# Side-chain choices for a minibinder against an Enterobacterales diphosphoinositol-polyphosphate diphosphatase

The surface that the binder covered on this Enterobacterales diphosphoinositol-polyphosphate diphosphatase consisted mostly of loops, which mixed charged side chains with aromatic rings, and partly of neighbouring helices. The 64-residue minibinder met it mainly through its second helix. All structures and effects below are computed predictions, plausible but never verified by measurement.

Target sequence: MEIKSINDIRYLKFLFIAYFFLLIGCNSRPTDIPVPPENFYQVSEKIYRSGQPTPGEMKWLEAQGIKTIINLREYHSDSDDVKNTQLEAFQVKMNAGRITDEDIIAVLRKINSSSGPVLVHCWHGSDRTGTVIAMYRLIFENWTKEQAITELRKKEYGYHELFFPNIVQYLEEVDISVIKQQVFD

Starting binder: MSLKQKIKIFIYKFIIKIEDKQMRKAEKIIKERGGSNKELDDAMDFFSYSRNRTENLLKAAKEQ

In silico complex, binder last:
């Protein structure tokens, strides 16, 4: 798309706002029904992954024995969603387009210090969640970078590689020894 | 730097400015209409995710 005039710019503004309001209206679902969250999978005995749980889905997660919810979203807090549960809510705000060692270390330290099963989620459970799970495999399970990237790319998880190729680049370039030292210090 | 590369960089910077303005406008509209916390949170995440995508395109264009 080539932007050549002020009218083209105003047209783009209307399209983004209108498209957004269509999305929020079409994507509403019941919030109090205790069912599994979308994109829910077990990673290991301790770790689960998903998209954003609703309050009812938080109750379902608690009933499964999950103790800690790690939220990776930038602008959403789980505090209201977990208020009728005994779940611990923890947040590390992550930018899917700019993955940092600092954020990864914060999440992995929380996983390491948690005594019970943990759910890791973002909005869709695909990009930021997939990055954290890949790093969990590298740091806690000593997978190779190739193995972790292969899991990230499994179609059922929905990683948006066309938009976030930086995630694979981060995994290829990260210094595992530096991360381990700071997670386990 | 090629003319094509300069044009891409200009376009992506311009789109980022639009995305930032749309985010602020959506925040104002939702708050003024008494929108829920969930509606506000989802809107802010949507525009932030979109901006992050455009920033990756800008970064790639600069590094050609």

Each candidate was compared with the template, meaning the best design up to that point.

## The target's Arg73 loop and the two binder helices

The first candidate, Phe14→Tyr + Asp45→Asn, was expected to reduce affinity sharply. Binder Phe14, in the first helix, had no lasting target contact. Asp45, in the second, formed a salt bridge with target Arg73, lay against target Tyr75 and Trp123, and hydrogen-bonded to the Tyr75 backbone. The variant could not be placed reliably. Losing the charge seemed the likelier cause, although the mutations were not separated.

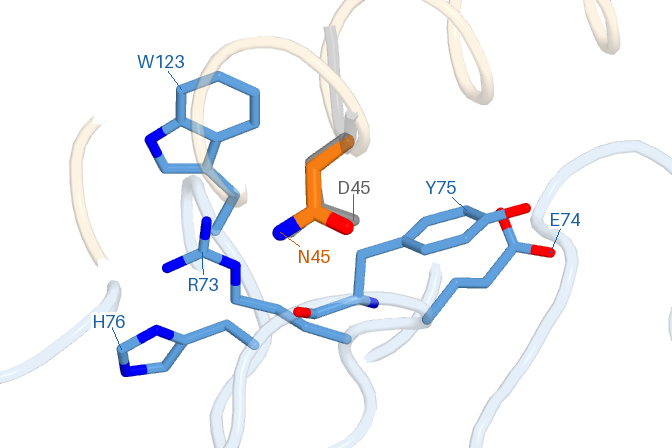
Asp45→Asn near target Arg73, Tyr75 and Trp123, with the old side chain gray, the new one orange and target residues blue. Here and below, any dashes link polar atoms that lie close in one sampled model; the text follows the consensus of the predictions, so the two can differ.

Asp45→Leu alone also brought a large predicted loss of affinity, with no dependable binding mode. Leucine removed the like-charge pairing with target Glu74, but it can neither pair with arginine nor accept a hydrogen bond through its side chain, which probably mattered more.

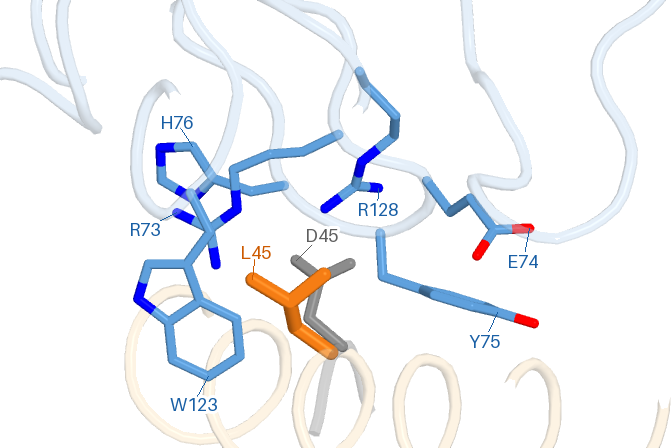
Asp45→Leu among target Arg73, Glu74, Tyr75 and Trp123.

Glu19→Leu was expected to enhance affinity greatly, and it became the template. Neither residue at this first-helix position held a steady target contact. The binder shifted, bringing its Leu57 against target Phe163, while its Met23 left target Tyr75, Asp41 lost a hydrogen bond to target His76, and Asp42 left target Trp123. These contacts did not readily explain so large a gain; leucine may have stabilized the binder's own helices.

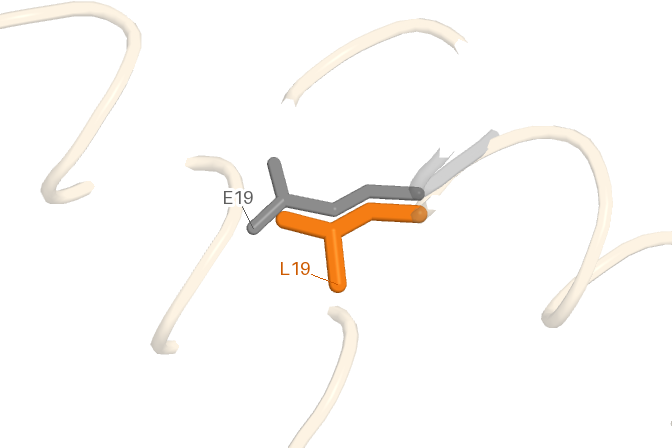
Glu19→Leu, with no target residue near enough to be drawn.

With Asp41→Ile, predicted affinity fell steeply. In the second helix, the aspartate had rested on target Tyr75. Isoleucine touched target His76 as well, and binder Asn52 reached target Phe164, so lost contact was not the explanation. Perhaps a bulky, beta-branched side chain fitted poorly beside this loop.

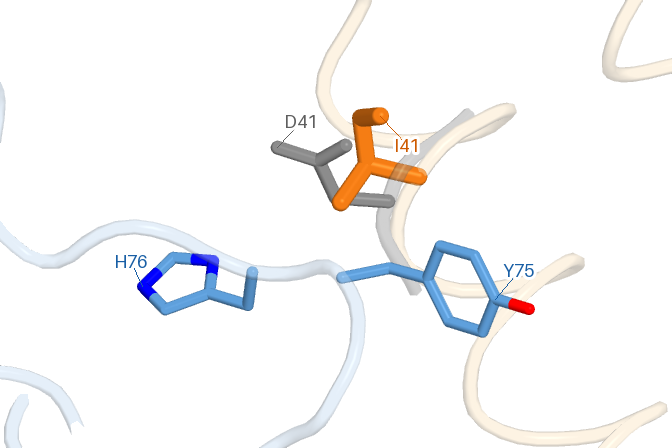
Asp41→Ile beside target Tyr75 and His76.

Asp45→Tyr was expected to reduce affinity severely. In this template, the aspartate hydrogen-bonded to the backbone of target Glu74, Tyr75 and His76 while still pairing with Arg73. A large neutral ring presumably could not replace a carboxylate cradled in this way, and no credible complex emerged.

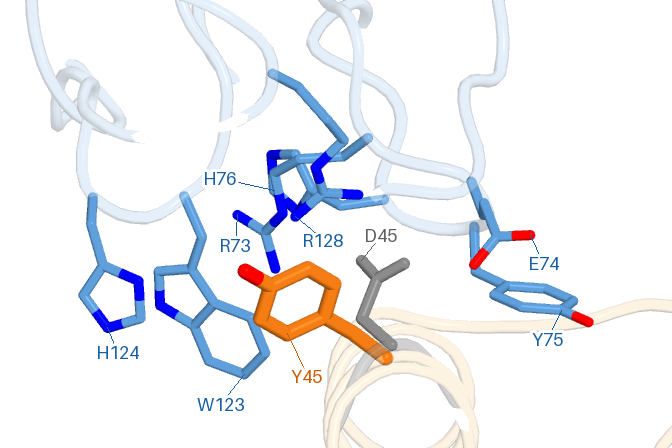
Asp45→Tyr with the target's Arg73 to His76 loop and Trp123.

## Around target Phe163 and Asn95

Arg53→Gly was predicted to enhance affinity and was carried forward. The arginine, farther along the second helix, had leaned on target Phe163, whereas glycine only grazed Phe163 and Phe164. The binder resettled, with its Tyr49 against target Phe163 and its Asn56 against target Pro165. Glycine usually destabilizes a helix, but removing a long side chain may have let the neighbours approach.

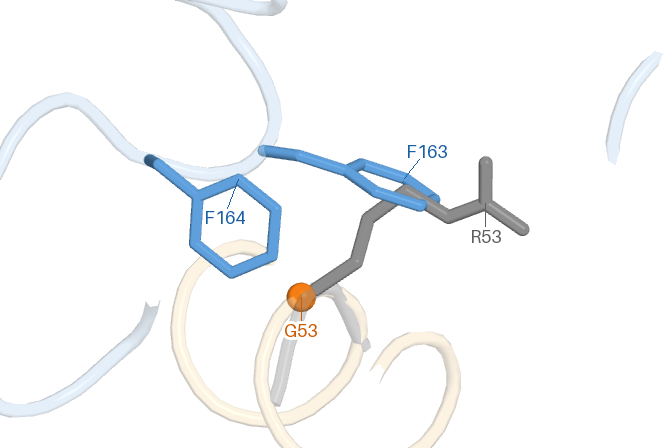
Arg53→Gly next to target Phe163 and Phe164.

Ala26→Val + Asn52→Ala was also expected to enhance affinity, and both mutations joined the template. Binder position 26, in the first helix, had no steady target contact either way. Asn52 had hydrogen-bonded to target Asn95, while alanine merely brushed target Asn95, Gly97 and Phe164. The binder moved, and its Tyr49 left target Phe163. Alanine's helix preference or better internal packing by valine could have helped, but neither could be credited alone.

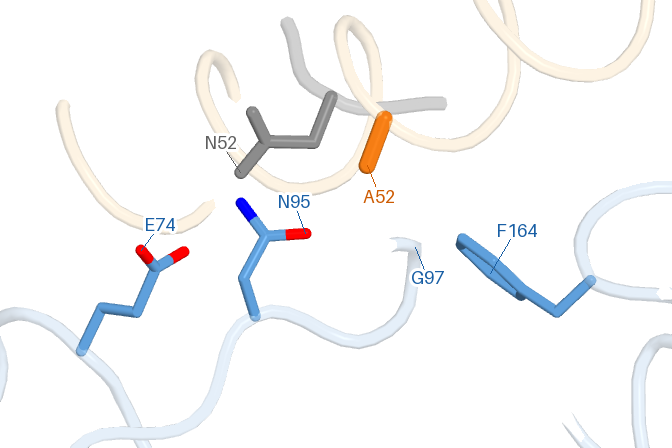
Asn52→Ala near target Glu74, Asn95, Gly97 and Phe164.

Leu57→Met left predicted affinity about the same and was not kept. Leucine had contacted target Phe163; after a shift, methionine met target Tyr11 instead, and binder Phe46 lost target Phe20. The hydrophobic contacts gained and lost apparently balanced.

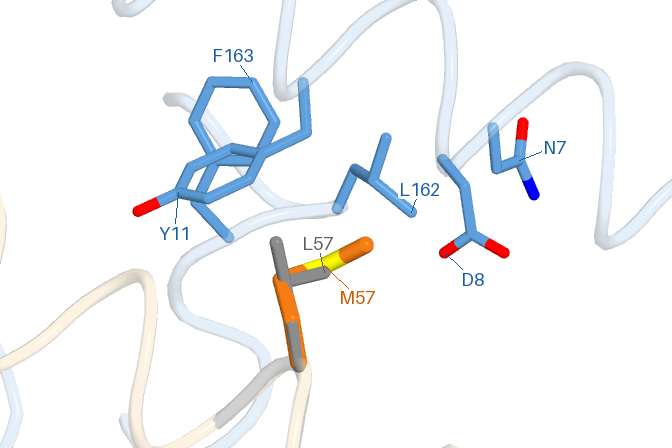
Leu57→Met with target Tyr11, Leu162 and Phe163.

## The charges at target Arg73 and Glu74

Ser48→Lys was expected to reduce affinity. The serine, midway along the second helix, had hydrogen-bonded to target Glu74. Lysine made a salt bridge there and lay along target Tyr75, while binder Lys38 paired with target Asp81. However, binder Asp45 lost its bond to the target His76 backbone, and Leu19 lost the contact it had by then acquired with target Phe16. The new ion pairs probably did not repay those losses.

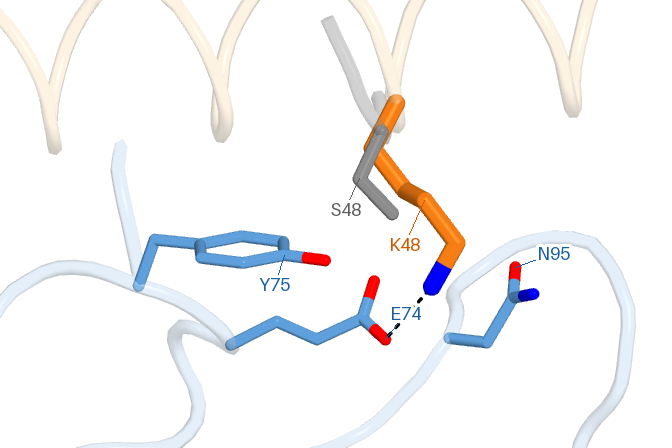
Ser48→Lys facing target Glu74, Tyr75 and Asn95.

A large drop in affinity was predicted for Ala43→Val + Asp45→Lys, which gave no trustworthy placement. Binder Ala43 had made no steady target contact, while lysine at 45 would put a positive charge beside target Arg73. That reversal was the likely culprit, given the other mutations at 45, though valine may have contributed.

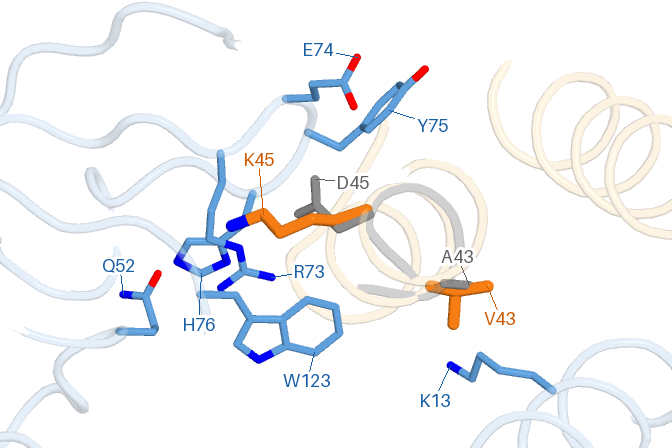
Ala43→Val + Asp45→Lys with target Lys13, Arg73, Tyr75 and Trp123.

Asp42→Ser was expected to reduce affinity. About a helical turn from Asp45, binder Asp42 had formed its own salt bridge with target Arg73, and serine held no lasting contact. The binder shifted, loosening its Asp41 and Asp45 from target His76 and Asp45 from target Trp123. New contacts, including binder Lys38 with target Asp81 and binder Tyr49 with target Trp123, seemingly could not compensate.

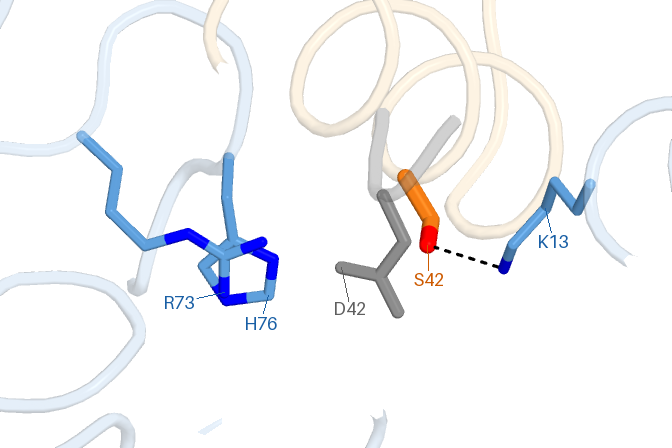
Asp42→Ser near target Lys13, Arg73 and His76.

## The target's Phe16 helix and the interface rim

Ile18→Arg + Glu39→Gln made no clear difference to predicted affinity, so the template stayed. Both side chains at binder position 18 only skimmed target Phe16, and neither at 39 engaged the target steadily. As the binder moved, its Ile11 met target Asp8 and its Ile15 met target Tyr11 and Leu12. This possibly offset Leu19 and Phe46 leaving target Phe16 and Phe20.

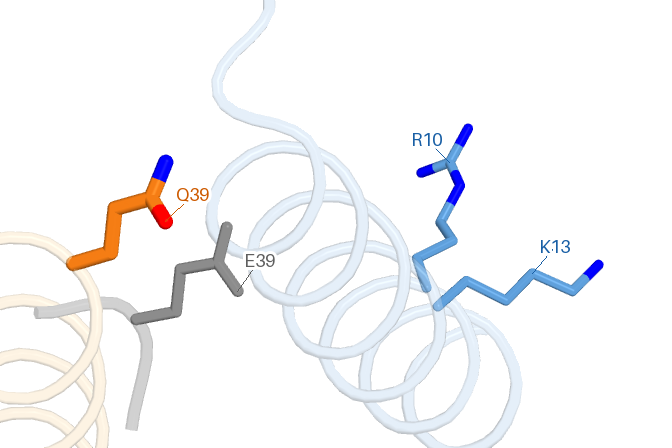
Glu39→Gln with target Arg10 and Lys13.

Affinity was likewise expected to hold level with Met23→Val + Phe46→Met, which was not adopted. Valine gave up a faint first-helix contact with target Tyr75. Methionine at 46 kept the ring's contacts with target Phe20 and Trp123 and added Ile24, suggesting that this patch accepted a flexible hydrophobic chain as well as an aromatic one.

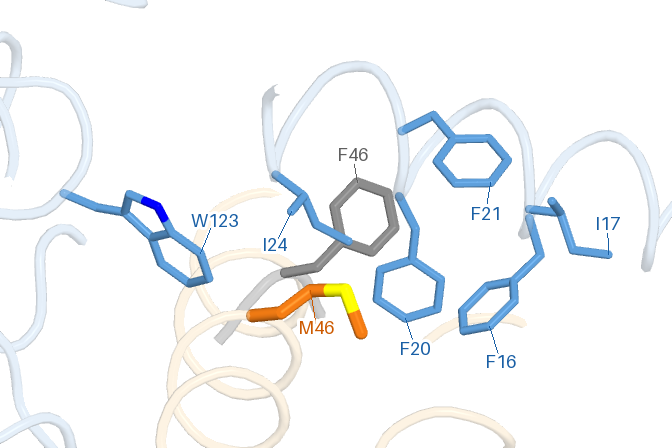
Phe46→Met among target Phe20, Ile24 and Trp123.

## Around target Trp123 and its flanks

Asp45→Phe was predicted to reduce affinity drastically, and no reliable bound arrangement was found. Target Tyr75 and Trp123 might look like good partners for a ring, but phenylalanine offered nothing to replace the salt bridge and backbone hydrogen bonds that apparently anchored the binder.

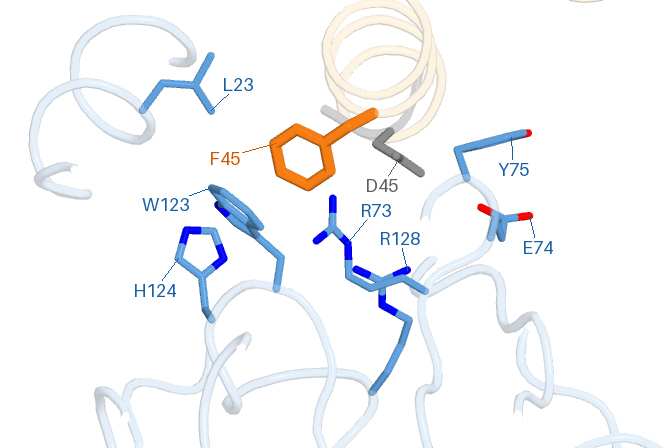
Asp45→Phe beside target Arg73, Tyr75 and Trp123.

On its own, Glu39→Gln left expected affinity essentially unchanged and was not retained. The binder shifted, but neither residue at this second-helix position made steady target contact, so its charge appeared dispensable.

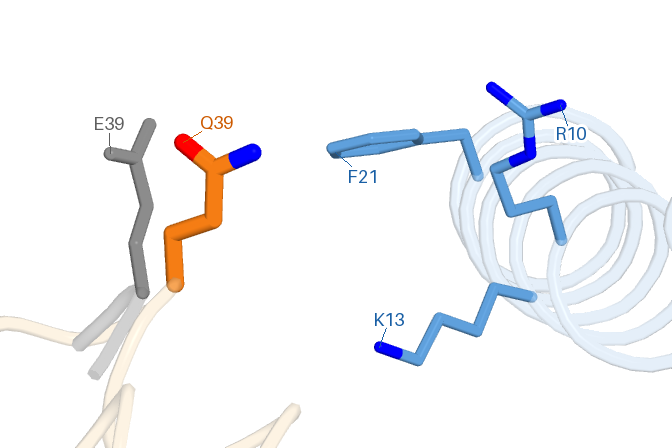
Glu39→Gln near target Arg10, Lys13 and Phe21.

Phe47→Val was predicted to be about neutral for affinity, leaving the template in place. Valine lost the ring's contact with target Phe16. In the shifted complex, binder Leu19 and Phe46 also left target Phe16 and Phe20, while binder Tyr49 regained target Phe163. Contacts on that target helix again seemed exchangeable.

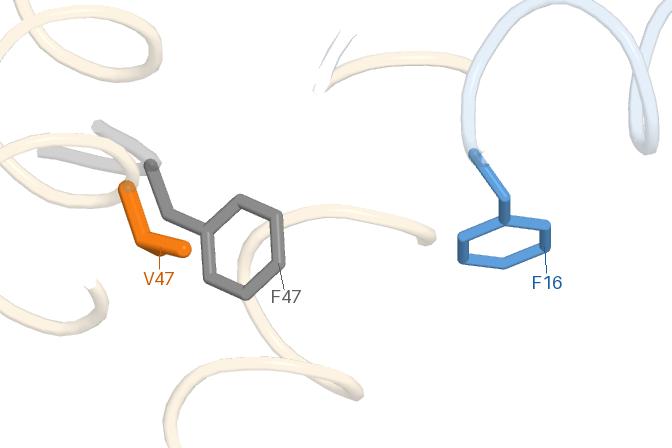
Phe47→Val next to target Phe16.

Asp41→Gly + Phe46→Ile was expected neither to enhance nor to reduce affinity appreciably, and was not kept. Binder Asp41 had rested on target Tyr75 and His76, whereas glycine scarcely reached Tyr75. Isoleucine at 46 kept target Trp123 but lost Phe20. With the binder repositioned, its Ser48 touched target Tyr75, its Thr54 hydrogen-bonded to target Tyr19, and its Asp45 neared the like charge of target Glu74. At least in this pairing, position 41 did not need an acid.

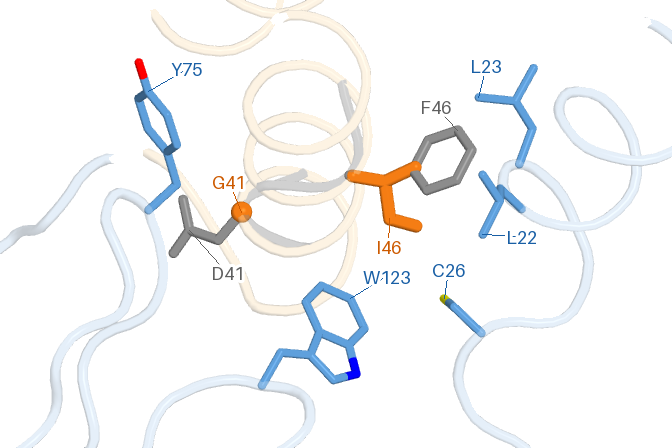
Asp41→Gly + Phe46→Ile with target Leu23, Tyr75 and Trp123.

## The whole interface

The best design carried Glu19→Leu + Ala26→Val + Asn52→Ala + Arg53→Gly. Its interface was modelled with confidence, and its predicted affinity was far above that of the start.

Best binder: MSLKQKIKIFIYKFIIKILDKQMRKVEKIIKERGGSNKELDDAMDFFSYSRAGTENLLKAAKEQ

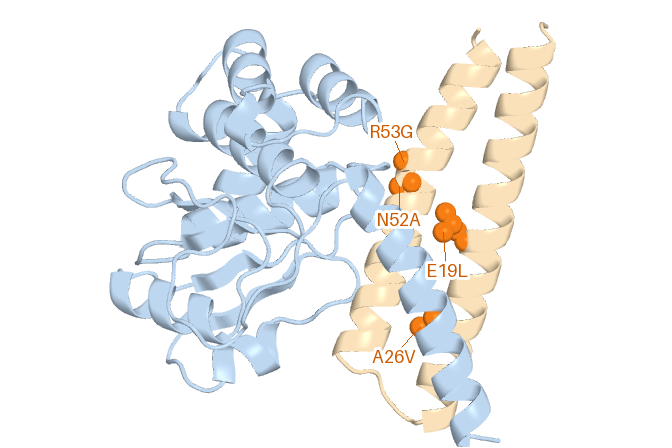
The whole final complex, with the target pale blue, the binder pale orange and side chains that differ from the start as orange spheres.

Above all, the predictions favored aspartate at binder position 45, pairing with target Arg73 and bonding to the backbone of the adjoining loop, with Asp42 engaging the same arginine. They preferred serine to lysine at 48, opposite target Glu74. Binder Tyr49 hydrogen-bonded to target Asp127 and His160, Asn56 bonded to target Asn166 and the Phe163 backbone, and Met44 lay on target Tyr75, although these binder positions were never varied.

Around that centre, the predictions favored leucine over glutamate at binder position 19, glycine over arginine at 53, and alanine at 52 together with valine at 26. Positions 46, 47 and 57 tolerated the other hydrophobic residues tried. The changes to avoid were replacing Asp45, removing the acid at 42, and placing isoleucine at 41 or lysine at 48, even where the model showed new contacts.